# Design review: a minibinder against a Rotaria glycoside hydrolase

The target was a glycoside hydrolase family 31 TIM barrel domain-containing protein from unclassified Rotaria.

Target sequence, possibly a single domain: MFNDYISHNIQFGIINIDSTWATNFNTFIFDPIKFPTIRNMLDGFRKKNIHIVLWMTSMINIDSPNYQYAQDHGYLFNKTIKWWHGPGRLLNYFNVEAVNWWHSQIERLIDDVGPIHAFKV

Starting 83-residue minibinder: MKLSFYAGGKRLEFDVDADDDDDDDDDDDDDGIDAAQLNFHGLPVSSTESASDAIDILLEAFPNSKVLRAARAAVRARLRANQ

Modelled complex:
């Protein structure tokens, strides 16, 4: 029988917002030029049961405004990597204070734009 | 900038950067057909309705996107064909 019960579980949509949403890698701040009404857009998706996924890297670019803070606190691996968005350094995820700092940035993002279903790497 | 919408086991990708053609009255009758070629085939009606909702929301945020306007036309035509 052709029943559509499978479609109940797979009928929700997912919107994935790709790599260049933030003002830099990684400020955790939606670029207000690209997204002048980001909270309204994401609330629209939430009202329609469309789940929100954000692309995220553990890279902090040297030209990001928060780079110097992270570097001064020892939150970054001490090797500059040239990737397709320029030179940056990876978060030292073996440093528990770096991980806590990273999570606090995500918490601020969620306070600003509302719940995020998942982050994709 | 690209956004991807997933539903019904399918992926729809939109480049939502502003793409107005505000100058160059030159001879480009290019109709921006990339969004019109979005593949909705095999998508259940409920997933196509969810895609239509996503496109409407995206057009509110990016009202000048030719790609999104074409995507809206295509998804609405698909929904009409399903009765």
């Amino acid at each position: 029988m052709f029943n559509d019960y499978i479609s109940h579980n797979i009928q929700f949509g997912i919107i994935n917002i790709d790599s260049t949403w933030a003002t830099n890698f990684n400020t955790f701040i939606f670029d207000p030029i690209k997204f002048p009404t980001i909270r309204n857009m994401l609330d629209g998706f939430r009202k329609k049961n469309i789940h929100i996924v954000l692309w995220m890297t553990s890279m902090i670019n040297i030209d990001s405004p928060n780079y110097q803070y992270a570097q001064d606190h020892g939150y970054l691996f001490n090797k500059t990597i040239k990737w397709w968005h320029g030179p940056g350094r990876l978060l030292n995820y073996f440093n528990v204070e770096a991980v806590n700092w990273w999570h606090s940035q995500i918490e601020r993002l969620i306070d600003d734009v509302g719940p995020i279903h998942a982050f994709k790497v | 900038m690209k956004l991807s919408f997933y539903a019904g086991g399918k992926r729809l990708e939109f480049d939502v950067d502003a793409d107005d053609d505000d100058d160059d009255d030159d001879d480009d009758d290019d109709d921006g057909i990339d969004a019109a070629q979005l593949n909705f085939h095999g998508l259940p009606v409920s997933s196509t309705e969810s895609a239509s909702d996503a496109i409407d929301i995206l057009l509110e945020a990016f009202p000048n996107s030719k790609v999104l306007r074409a995507a809206r036309a295509a998804v609405r035509a698909r929904l009409r064909a399903n009765q």

All structures and binding effects here are model predictions, and experiments might show otherwise.

## 1. G8W+D53Y

Binder loop residue Gly8 grazed target Ile10, and helix residue Asp53 lay against target Lys48. The predicted hold became much looser. No reliable pose emerged to explain why, and the starting sequence remained the working design.

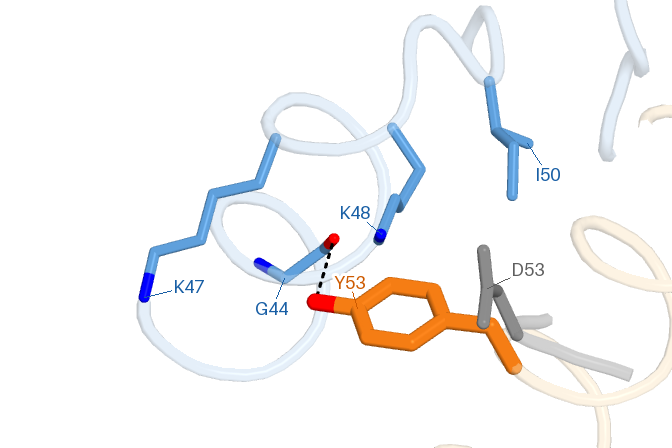
D53Y near target Gly44, Lys47, Lys48 and Ile50, with the old side chain gray, the new one orange and target residues blue. The close-ups each come from a single predicted structure, whose polar contacts are dashed; a bond that most other predictions lack is treated as absent in the text.

## 2. G8V+F62W

Binder Gly8 brushed target Ile10, while loop residue Phe62 rested on target Phe35. Predicted affinity was flagged as down. Val8 met target Ile10 and Trp62 added target Met41, but binder Ala61 lost Met41 and binder Leu3 lost target Ile15. The larger side chains may have displaced existing packing, though neither could be blamed alone.

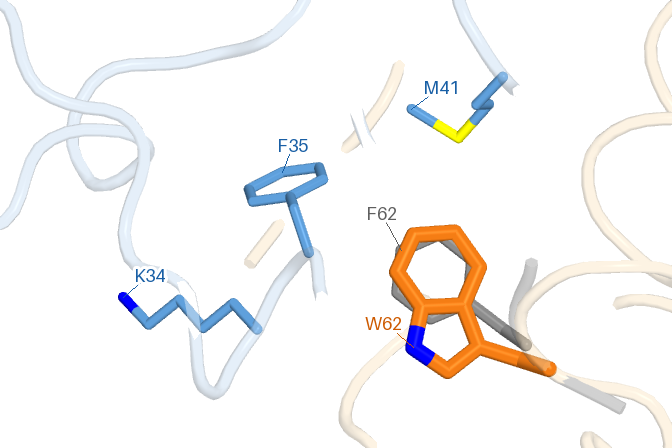
F62W beside target Lys34, Phe35 and Met41.

## 3. Y6R+S50D

Tyr6, on the binder's first strand, lay against target Ile14 and shared a backbone hydrogen bond with it; helix residue Ser50 skimmed target Gly13 and Ile50. Modelled binding went down. Arg6 kept only the backbone bond, Asp50 gained nothing, and binder Leu3 lost target Ile15. Arginine's positive charge may have been unwelcome near target Lys120.

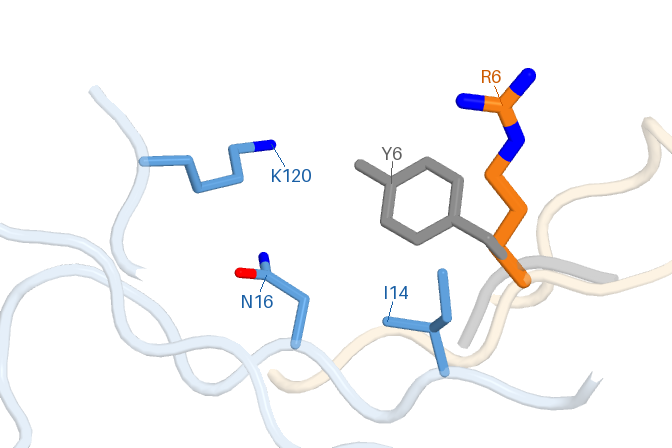
Y6R with target Ile14, Asn16 and Lys120.

## 4. K2H+I57L

Binder Lys2 paired its backbone with target Asp18, and helix residue Ile57 sat against Met41, Gly44 and Phe45 of a target helix. The computed hold loosened greatly. His2 kept the pairing and leaned on Asp18, and binder Phe5 gained target Ile15 as Leu3 lost it. Binder Leu57 and Ala61 both lost target Met41, suggesting that leucine's different branching fitted this surface poorly.

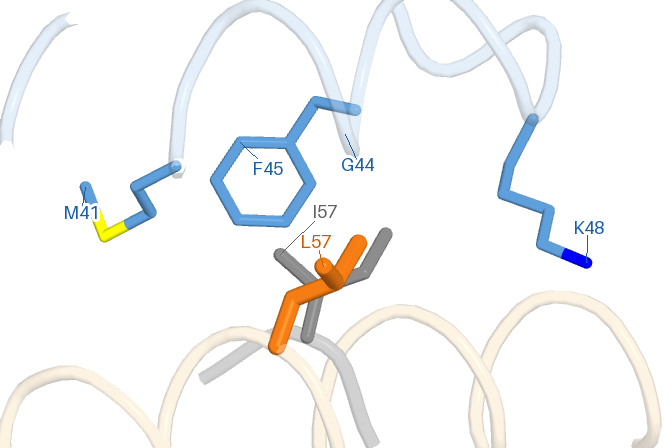
I57L facing target Met41, Gly44, Phe45 and Lys48.

## 5. S46Y+I57L

In the binder helix, Ser46 had no steady partner, while Ile57 covered target Met41, Gly44 and Phe45. The affinity prediction pointed down. Tyr46 reached target Gln11, but Leu57 again missed target Met41. The repeated loss implicated leucine, although it was never tested alone.

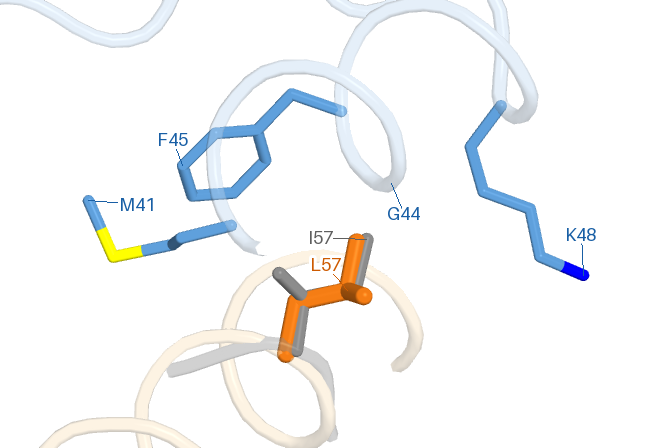
I57L against target Met41, Gly44, Phe45 and Lys48.

## 6. L3F+F5V

On the binder's first strand, Leu3 touched target Ile15 and Ile17, and Phe5 touched target Gly13, Ile14 and Ile50. Binding was predicted to fall. Phe3 added target Phe35, while Val5 traded its former partners for target Ile15. Binder Met1 and Leu58 gained target Lys34 and Ile15, respectively. These gains possibly could not replace the reach of the ring at position 5.

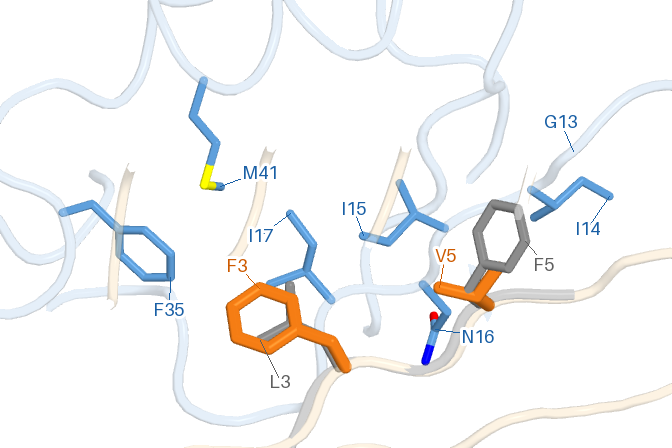
L3F+F5V with target Gly13 through Ile17, Phe35 and Met41.

## 7. Y6Q+L58P

Binder Tyr6 paired with target Ile14, and binder Leu58 leaned on target Phe45. The expected hold was far looser. The model found no dependable pose. Proline lacks the amide hydrogen needed within a helix, so disruption of the binder helix was a plausible cause.

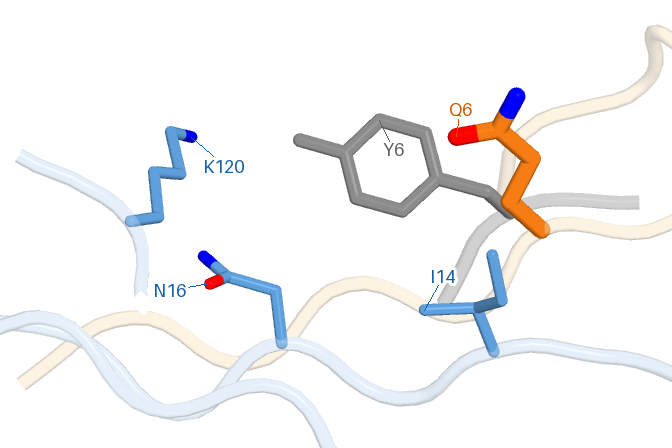
Y6Q near target Ile14, Asn16 and Lys120.

## 8. K2P+F5I

Binder Lys2 bonded to the backbone of target Asp18, and binder Phe5 covered target Gly13, Ile14 and Ile50. Predicted affinity was marked sharply down. The binder could not be placed with confidence. Proline may have broken the strand pairing, and losing the aromatic ring may also have mattered.

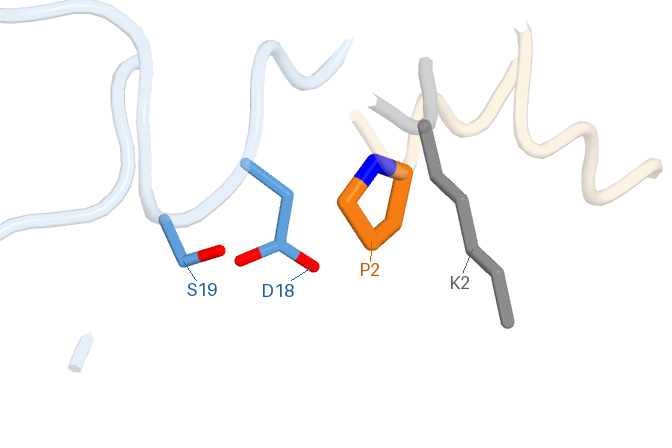
K2P beside target Asp18 and Ser19.

## 9. Y6E+A61M

Binder Tyr6 lay along target Ile14, while the small helix residue Ala61 reached only target Met41. Modelled binding went up, and this candidate became the working design.

Met61 spread across target Phe35, Pro36, Thr37 and Met41. Glu6 kept the backbone bond to Ile14 without tyrosine's packing. Binder Ser4 gained a hydrogen bond to target Asn16, although binder Leu3 lost target Ile15 and binder Arg11 approached the like-charged target Lys120. Flexible methionine probably filled space that alanine left empty, and glutamate may have suited the positive surroundings; their contributions were not separated.

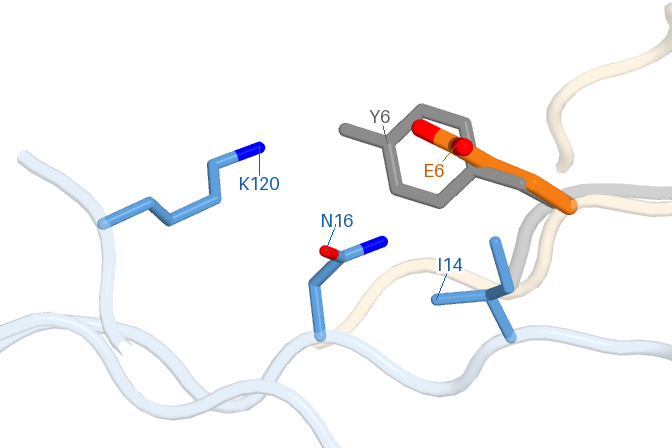
Y6E with target Ile14, Asn16 and Lys120.

## 10. A18P+F62W

In the binder's loops, Ala18 had no lasting target contact and Phe62 rested on target Phe35. The predicted hold tightened, and both mutations joined the working design.

Trp62 lay against target Phe35 and Met41 and hydrogen-bonded to the backbone of target Lys34, plausibly through the indole NH that phenylalanine lacks. Pro18 stayed off the interface but may have stiffened its loop. F62W had made no such bond in candidate 2, so its value may have depended on neighboring Met61 or on the accompanying mutation.

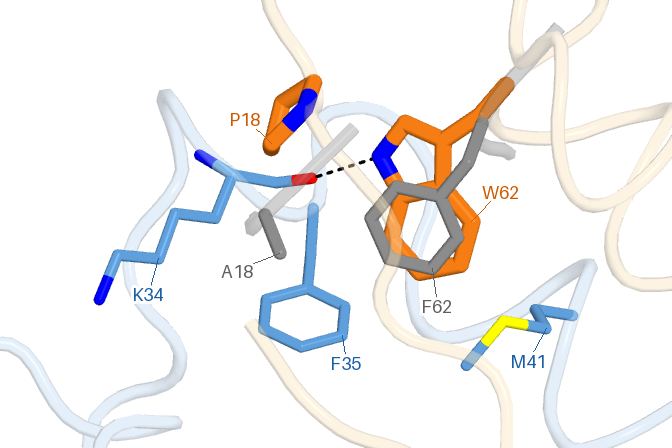
A18P+F62W, with target Lys34, Phe35 and Met41.

## 11. S47T+S50I

In the binder helix, Ser47 grazed target Gln11, and Ser50 grazed target Gly13 and Ile50. Computed affinity registered a drop. Binder Thr47 and Ser46 hydrogen-bonded to Gln11, and the new isoleucine met target Gln11, Phe12 and Ile50. These added contacts did not explain the decline.

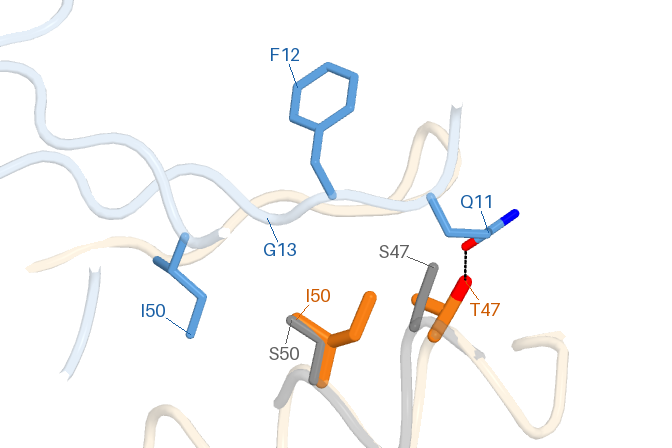
S47T+S50I near target Gln11, Phe12, Gly13 and Ile50.

## 12. S4T+F5L

Binder Ser4 held target Asn16 through backbone pairing and a further hydrogen bond; binder Phe5 covered target Gly13 and Ile50. Predicted binding fell steeply. Thr4 kept only the pairing, and Leu5 shifted to target Phe12 and Ile15. Binder Leu3 regained Ile15, and binder Ser47 bonded to the backbone of target Ile10. The rearrangement apparently could not replace serine's bond and phenylalanine's fit.

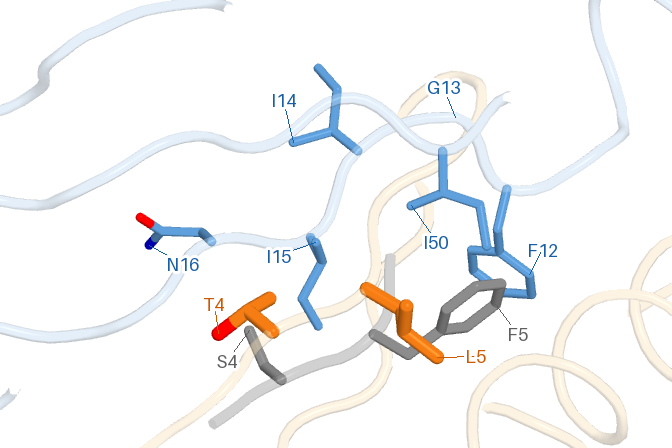
S4T+F5L along target Phe12 through Asn16, with Ile50.

## 13. P44Q+W62Y

Binder loop residue Pro44 skimmed target Gln11, while binder Trp62 engaged target Lys34, Phe35 and Met41. The modelled hold loosened. Gln44 remained peripheral, and Tyr62 kept the bond to Lys34 but lost the packing on Phe35 and Met41. That suggested tryptophan's broad ring mattered beyond its hydrogen bond.

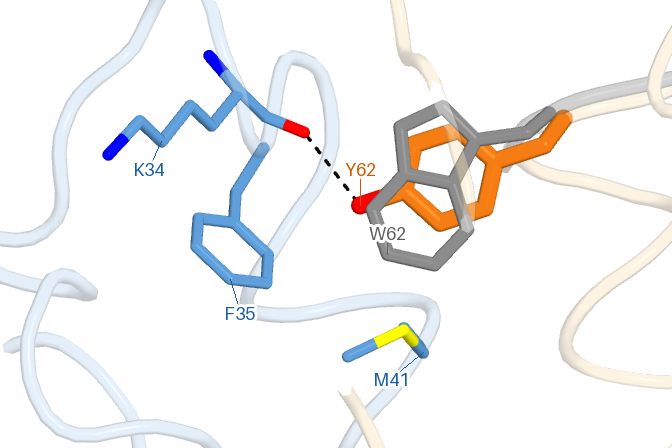
W62Y beside target Lys34, Phe35 and Met41.

## 14. M1K+A54L

Binder Met1 rested on target Lys34 and Phe35, and helix residue Ala54 lightly touched target Phe45 and Ile50. Predicted affinity was flagged as far lower. No trustworthy pose remained. Charge repulsion from Lys34 and crowding by leucine were both possible causes.

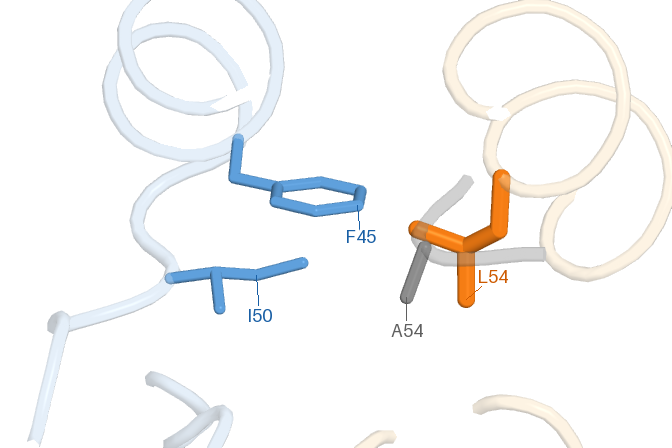
A54L near target Phe45 and Ile50.

## 15. G8P+S50I

Binder Gly8 brushed target Gln11, and binder Ser50 brushed target Gly13 and Ile50. Computed binding went down. Pro8 reached target Ile6, and the isoleucine again met target Gln11, Phe12 and Ile50. The contacts offered no explanation, though the loop may have needed glycine's flexibility.

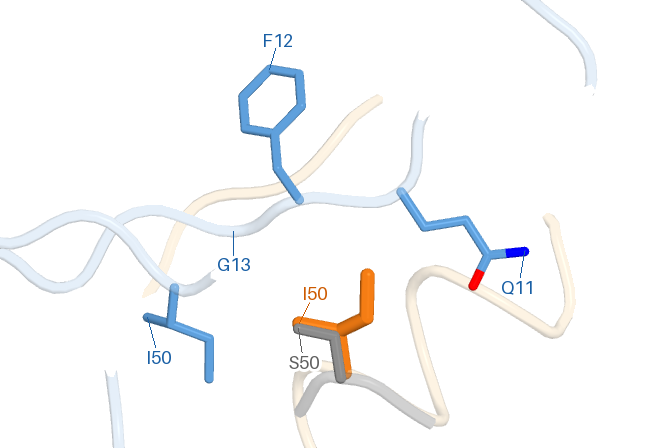
S50I with target Gln11, Phe12, Gly13 and Ile50.

## 16. I57V+M61A

Binder Ile57 covered target Met41, Gly44 and Phe45, while binder Met61 spanned target Phe35 through Thr37 and Met41. The predicted hold slackened. Val57 kept the same partners, but Ala61 retained only Met41, supporting the inference that methionine's reach to the target loop was useful.

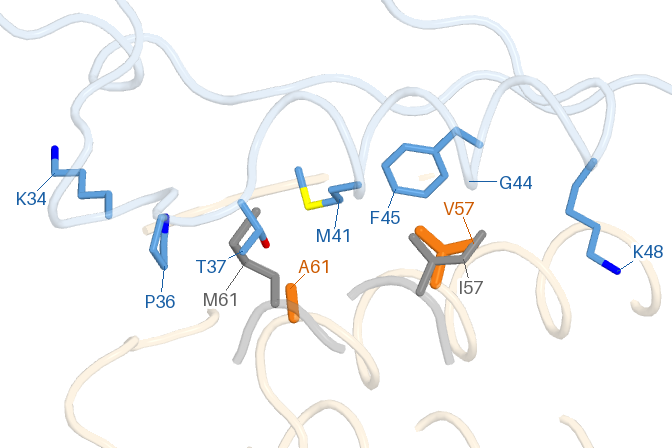
I57V+M61A facing target Pro36, Thr37, Met41, Gly44 and Phe45.

## 17. M1I+E6D

Binder Met1 lay against target Lys34 and Phe35, and binder Glu6 paired with target Ile14. The affinity prediction came back down. Both replacements kept those contacts, and binder Asp6 and Ser4 added hydrogen bonds to target Asn16, leaving the decline unexplained.

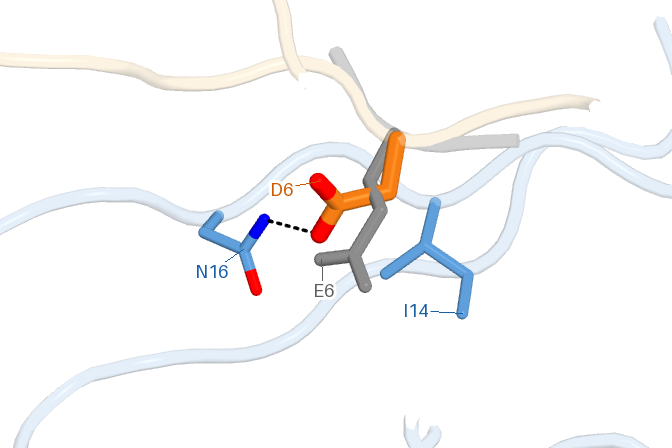
E6D beside target Ile14 and Asn16.

## The final design and what the target wants

Candidate 10, carrying Y6E+A18P+A61M+F62W, was the best overall. It was predicted to bind far better than the start, with a confidently modelled interface.

Final sequence: MKLSFEAGGKRLEFDVDPDDDDDDDDDDDDDGIDAAQLNFHGLPVSSTESASDAIDILLEMWPNSKVLRAARAAVRARLRANQ

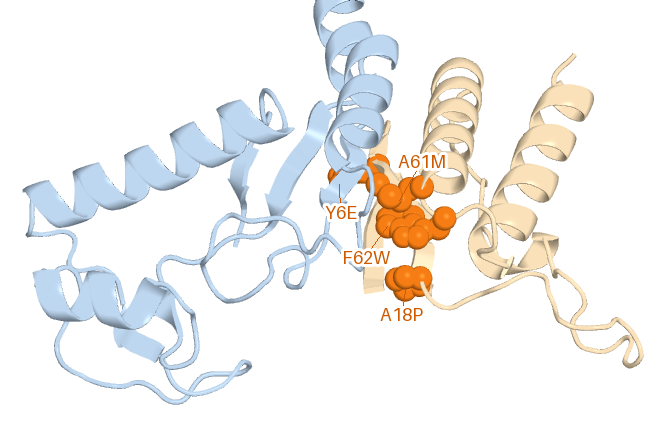
The final complex, with the target pale blue, the binder pale orange and the mutated side chains as orange spheres.

The predictions favored a binder strand whose positions 2, 4 and 6 paired with the backbones of target Asp18, Asn16 and Ile14, with serine at 4 and glutamate at 6. Alternating with these, binder Met1, Leu3 and aromatic Phe5 supplied hydrophobic packing.

Along the binder helix, they favored Asp53 against target Lys48, branched Ile57 across target Met41, Gly44 and Phe45, and Leu58 on Phe45. The patch around target Phe35 and Met41 suited a long, flexible methionine at binder position 61 together with tryptophan at 62, which also bonded to the target backbone.

Because mutations came in pairs, individual warnings remained tentative. The predictions disfavored candidates with proline in the pairing strand or helix, aliphatic replacements for binder Phe5, leucine at 57, positive charge at 1 or 6, or larger residues at 8, 50 and 54. Added contacts around target Gln11 never accompanied better predicted binding.